The target is a CBS domain-containing protein from a Candidatus Aenigmatarchaeota archaeon.

Target sequence: MQVKDVMVPEVKTIAPAATIRQAAQVMKQFHIGSLIVVDKAKLAGIVTDRDILEKVVAPGSVAAKVKVADIMTKKVVMIAPDADVEEAAEVMVARKIKKLPVVEDNSLVGIVTATDICASEPRLMEQISELFQVGKKKVMAG

Starting nanobody, numbered sequentially along the chain: DVQLQASGGGSVQAGGSLRLSCVASQNVFSDGVAGWYRQVPGSQRERVALIVDGKTFYAGSVEGRFTISRDNAKNSIYLQMNNLKPEDSAVYYCRAYEGTDYWGQGTQVTVSS

Structure prediction before any mutation:
């Protein structure tokens, strides 16, 4: 089973020149916590609701005046569409991430999540279960 | 263009060892997925070993016998193969992926009983 068999090909994206207010509006509209940042079809980065909270809201910055490019993560971990789902799970575990942009020839073609992998290949649930245990650590701390 | 040159294959008797090397013309092993794959004619290419962010992952059939390593200064990855078995005979390919795939040309490993 390959990543392209389980990925979501319709990905919500945003331009690096867009404002954080615009990014937050897209996240609200589609009930999502992250956006892939794309510049002329090429992957440029990722921005999350936690980035917005920590880098814009907490410092007291004005979301309409901050650009996505100013706060996005530029070094994005990616996966090829022809990779098997076990490889995707290994990458997720190694990098402690639950979502991977699927990229072919530097073009974004989808997104795959740990949840999608577990739904399609339940045998991998034990391998990636530690990604879902991170919440236990946070509950204990606060 | 990025070129990956695989070497170190050859013939060895069962129980023997080989060390594969893969040298890239540019720094492509540092930030993405790097690894070794193998293919027997008529079969699909299978994952053998990966290195991702300093962590290593192995196919169950080779775990404990093979070791992947990386030398970023030399733009290289390696596969140390110990206690080789006839089932390990294949063409071994190195791969680097950072949004684009780069594949080596392959190096033949032949293990005789």
């Amino acid at each position: 089973m390959q990543v392209k068999d389980v990925m979501v090909p319709e990905v919500k994206t945003i331009a690096p020149a867009a404002t954080i207010r615009q990014a937050a509006q897209v996240m609200k509209q589609f009930h999502i916590g992250s956006l892939i940042v794309v510049d002329k079809a090429k992957l440029a980065g990722i921005v999350t609701d936690r980035d917005i909270l920590e880098k814009v809201v907490a410092p007291g910055s004005v979301a309409a005046k901050v650009k996505v490019a100013d706060i996005m993560t530029k070094k994005v971990v990616m996966i090829a569409p022809d990779a098997d789902v076990e490889e995707a799970a290994e990458v997720m575990v190694a990098r402690k991430i639950k979502k991977l942009p699927v990229v072919e020839d530097n073009s974004l073609v989808g997104i795959v999540t740990a949840t999608d992998i577990c739904a399609s290949e339940p045998r991998l649930m034990e391998q990636i279960s530690e990604l879902f245990q991170v919440g236990k650590k946070k509950v204990m701390a606060g | 263009d990025v070129q990956l040159q695989a070497s170190g294959g050859g013939s060895v008797q069962a129980g023997g060892s080989l060390r594969l090397s893969c040298v890239a013309s540019q720094n492509v092993f540092s930030d993405g997925v790097a690894g070794w794959y193998r293919q027997v004619p008529g079969s699909q290419r299978e994952r053998v070993a990966l290195i991702v962010d300093g962590k290593t992952f192995y196919a169950g059939s080779v775990e404990g016998r093979f070791t992947i390593s990386r030398d970023n200064a030399k733009n290289s990855i390696y596969l140390q193969m110990n206690n080789l078995k006839p089932e390990d005979s294949a063409v071994y390919y190195c791969r680097a992926y950072e949004g684009t795939d780069y594949w080596g040309q392959g190096t033949q490993v032949t293990v005789s009983s």

All structures and outcomes here are computed predictions, not laboratory measurements.

## Candidate 1: Y97->V

Grafting Y97->V onto the starting binder greatly loosens its predicted grip on the target. In CDR3, Y97 lies against target M78, I79 and A80 and hydrogen-bonds to the backbone of I79 and V103. Valine has neither the reach nor the hydroxyl, which may explain why no reliable binding arrangement emerges. The starting design remains the baseline.

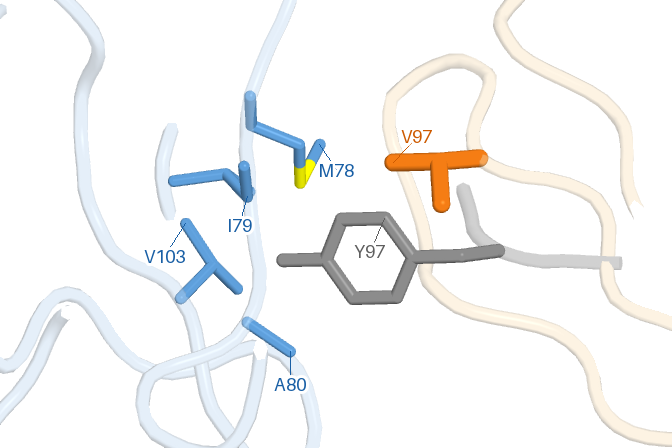
Y97->V beside target M78, I79, A80 and V103, with the old side chain gray, the new one orange and target residues blue. In every panel, a dashed line is a polar contact in that particular model; the description keeps to bonds found in a majority of the models.

## Candidate 2: K55->T

The binder is changed by K55->T, with no net effect on predicted binding. In CDR2, lysine rests on target A94, which the shorter threonine only grazes. Binder R95 also loses its salt bridge to target D82. Neither loss seems costly, and the baseline stays.

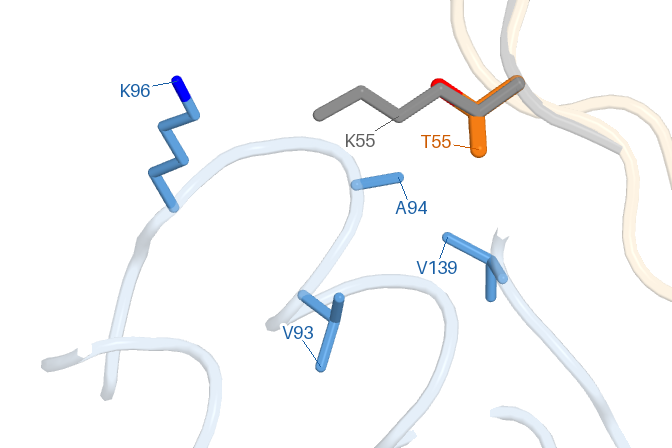
K55->T with target V93, A94, K96 and V139.

## Candidate 3: F57->Y

Variant F57->Y is predicted to be affinity-lowering and is dropped. Either ring at this CDR2 position sits against E90 and A94 of the target helix, so the contacts do not explain the decline.

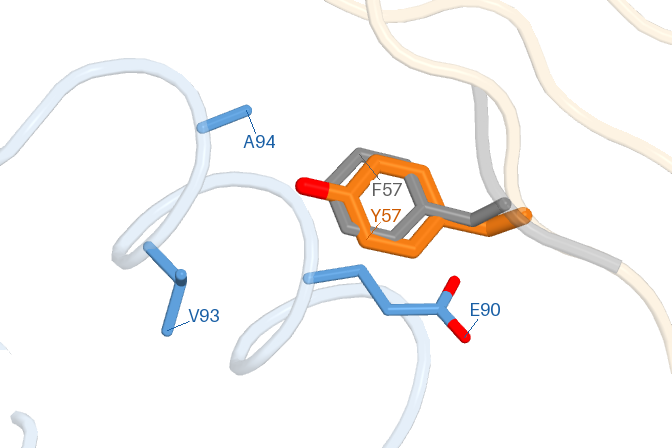
F57->Y with target E90, V93 and A94.

## Candidate 4: V52->P

The V52->P mutant looks like a step backward in predicted binding. In CDR2, valine touches target A94 and R95, while proline keeps only A94. Binder G32 gains a backbone hydrogen bond to target R95, but this apparently cannot offset the lost packing or proline's backbone constraint. Valine stays.

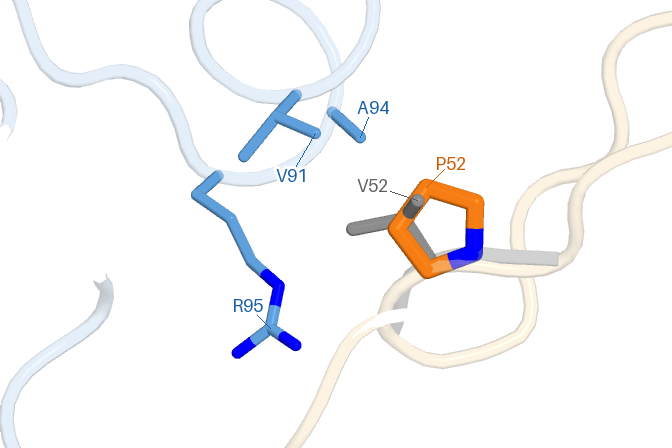
V52->P with target V91, A94 and R95.

## Candidate 5: D53->M

The D53->M variant is expected to be less able to bind the target. In CDR2, aspartate nestles against target R95, whereas with methionine the complex cannot be placed with confidence. A short polar group may suit this arginine better than a long hydrophobic one. The baseline is unchanged.

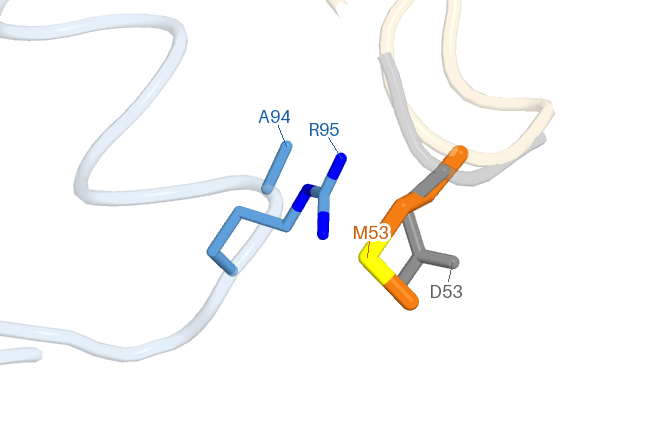
D53->M with target A94 and R95.

## Candidate 6: G32->R

For G32->R, the predicted effect on binding is neutral. Glycine and arginine alike only brush target R95 from CDR1, so the added bulk finds no real partner. Elsewhere, binder T100 trades a hydrogen bond to target N106 for packing against D105. The change is not kept.

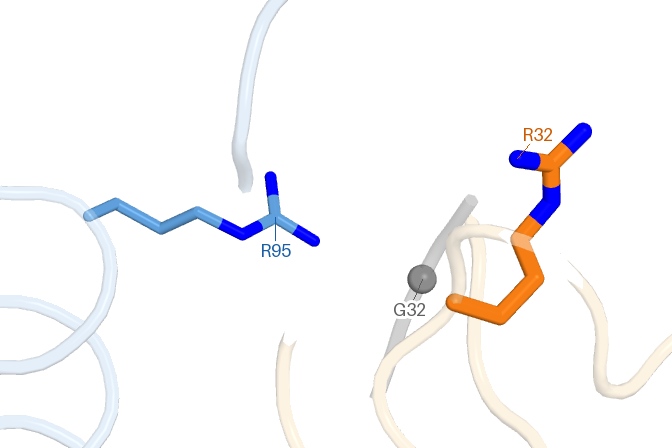
G32->R with target R95.

## Candidate 7: Y97->H

Grafting Y97->H onto the baseline leaves its predicted grip about the same. Histidine still covers target M78, I79 and A80, and hydrogen-bonds to the backbone of A80 in place of I79 and V103. Given the result with valine, a flat ring with a polar group seems to be what this loop accepts. Tyrosine stays.

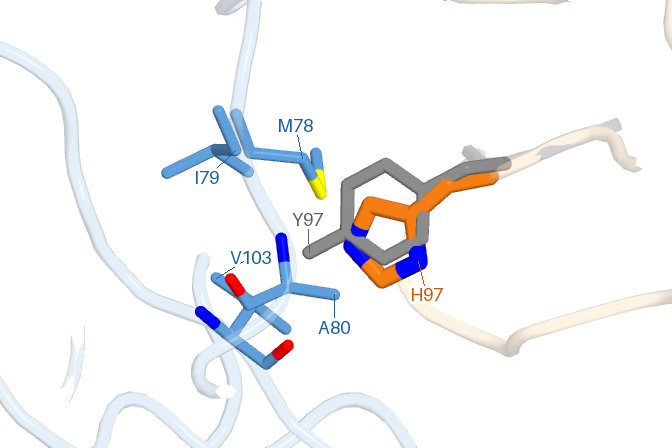
Y97->H with target M78, I79, A80 and V103.

## Candidate 8: D53->N/E98->Y

The binder is changed by D53->N/E98->Y, and predicted binding is enhanced. N53 retains aspartate's packing against target R95 and adds hydrogen bonds to that arginine and the backbone of A94. In CDR3, E98 only skims target M78 and N106, whereas Y98 lies against M78 and hydrogen-bonds to the backbone of V76. Binder R95 loses its salt bridge to target D82.

Both new side chains combine packing with hydrogen bonding, and both remove negative charge near a largely acidic surface. Either could account for the gain, since neither is tested alone. The pair becomes the baseline.

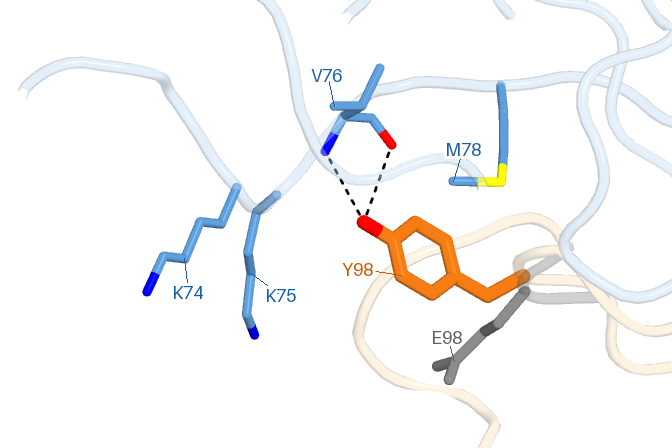
E98->Y with target K74, K75, V76 and M78.

## Candidate 9: R95->G

Variant R95->G is predicted to be strongly affinity-lowering. In the baseline, this CDR3 arginine of the binder forms a salt bridge with target E87; with glycine, no dependable complex emerges. Losing the charge pair is a likely cause, though glycine may also loosen the loop. Arginine stays.

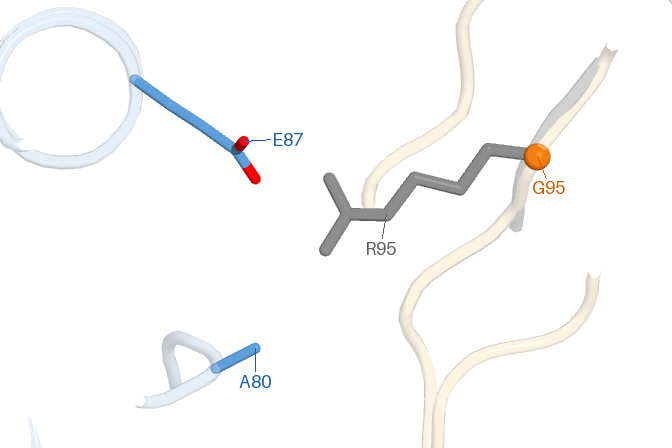
R95->G, laid onto the earlier design's pose, with target A80 and E87.

## Candidate 10: L50->I

The L50->I mutant looks like an improvement in predicted binding. In CDR2, leucine leans on target E87, while isoleucine leans on E90, a helical turn away. Binder R47 now packs against E87, and binder R95 switches its salt bridge from target E87 to D82. Branching closer to the backbone may let these neighbors settle better along the helix. I50 joins the baseline.

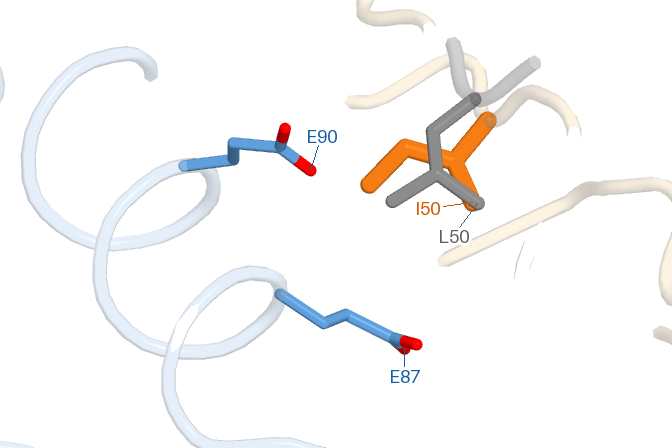
L50->I with target E87 and E90.

## Candidate 11: D101->S

The D101->S variant is expected to be better able to bind the target. In CDR3, D101 puts a negative charge close to target D82. Serine makes no lasting target contact, so the gain plausibly comes from relieving repulsion. Binder I50 also picks up packing against target E87, and T100 a hydrogen bond to D105. S101 is carried forward.

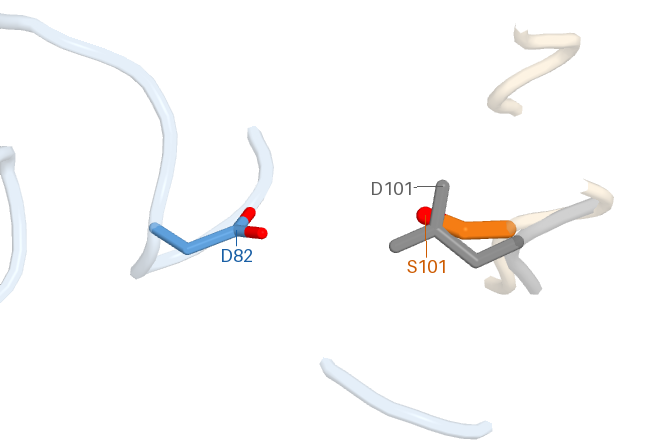
D101->S with target D82.

## Candidate 12: Y58->F

For Y58->F, the predicted effect on binding is negligible. Either ring at this CDR2 position hardly reaches target E90, so the hydroxyl appears dispensable. Binder D31 gains a backbone hydrogen bond to target R95 without evident benefit. The baseline keeps tyrosine.

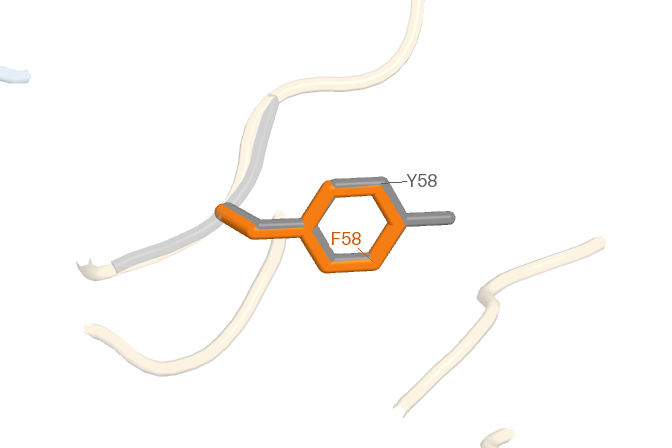
Y58->F, with no target residue near enough to draw.

## Candidate 13: Y97->L

Grafting Y97->L onto the baseline sharply loosens its predicted grip. Y97 here covers target M78, I79 and A80 and hydrogen-bonds to the backbone of I79, A80 and V103. Leucine, like valine, yields no convincing complex, so extra aliphatic bulk seems no substitute for a polar ring. Whether flat shape or hydrogen bonding matters more remains open. Tyrosine stays.

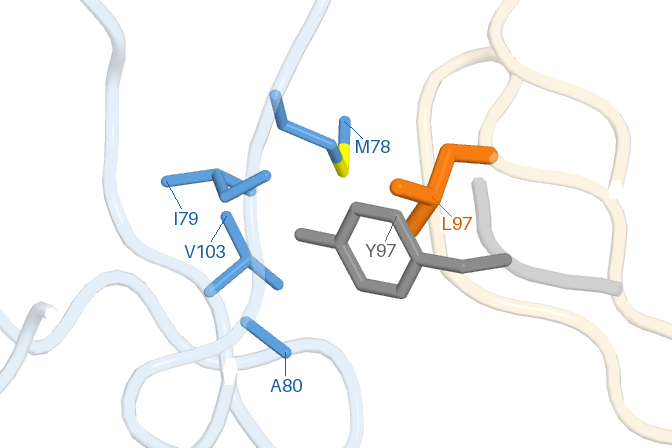
Y97->L with target M78, I79, A80 and V103.

## Candidate 14: G99->P

The binder is changed by G99->P, and predicted binding is severely impaired. In CDR3, G99 hydrogen-bonds backbone to backbone with target D105 and N106. Proline lacks an amide hydrogen and restricts the loop's shape, which probably breaks this pairing; it only grazes target M78 and V103.

The disturbance spreads. Binder R47 loses its salt bridge to target D84 and its packing on E86, while Y97 swaps its hydrogen bond to the I79 backbone for one to E87. New contacts from binder D31 to target K75 and binder V33 to target V91 do not compensate. Glycine stays.

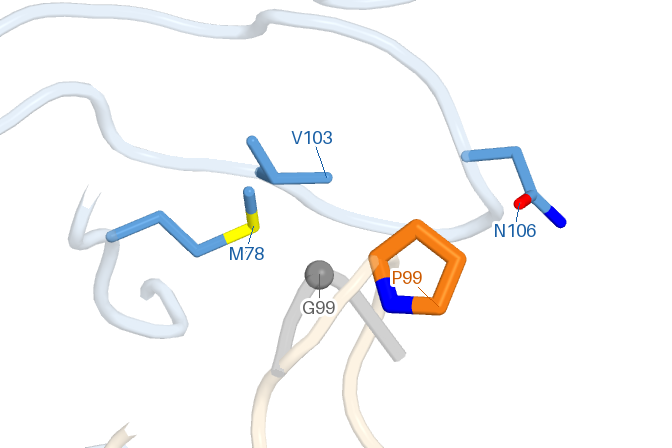
G99->P with target M78, V103 and N106.

## Candidate 15: R95->E

Variant R95->E is predicted to lower affinity greatly. The binder's salt bridge to target D82 disappears, and the nanobody adopts a different pose, with E95 against the like-charged target E10. Together with the glycine result, this suggests that the acidic patch needs a positive partner here. The change is dropped.

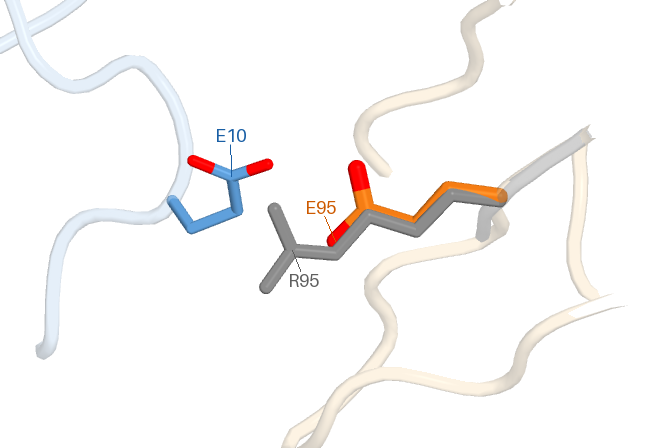
R95->E, with the old binder laid onto the new pose, beside target E10.

## The best design

The best design carries L50->I/D53->N/E98->Y/D101->S. Its interface is modelled confidently, and its predicted binding is far better than that of the start.

Final sequence: DVQLQASGGGSVQAGGSLRLSCVASQNVFSDGVAGWYRQVPGSQRERVAIIVNGKTFYAGSVEGRFTISRDNAKNSIYLQMNNLKPEDSAVYYCRAYYGTSYWGQGTQVTVSS

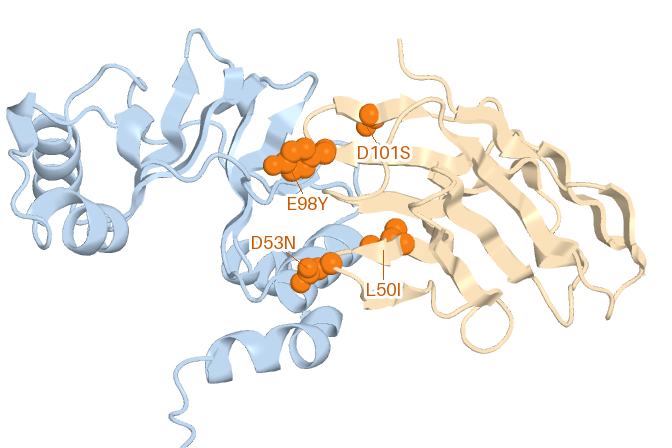
The final complex, with the target pale blue, the binder pale orange and the changed side chains as orange spheres.

## What the target wants

The predictions favor positive and polar partners for the target's acidic patch. Binder R95 pairs with target D82, framework R47 with D84, E86 and E90, and framework Y37 hydrogen-bonds to E87, although R47 and Y37 are never varied. Glycine or glutamate at binder position 95 is strongly disfavored, and neutral serine is preferred to aspartate at 101.

Against the target's loops, the predictions favor a hydrogen-bonding ring at binder position 97, tyrosine or histidine, over valine or leucine. Glycine at 99 keeps the backbone pairing with target D105 and N106, which proline disrupts.

Along the target helix from E87 to R95, they favor hydrophobic packing from binder I50, V52 and F57, avoiding proline at 52, methionine at 53 and tyrosine at 57. Binder N53 and Y98 are favored as a pair, each reaching a target backbone group. The changes tried at binder positions 32, 55 and 58 make little predicted difference.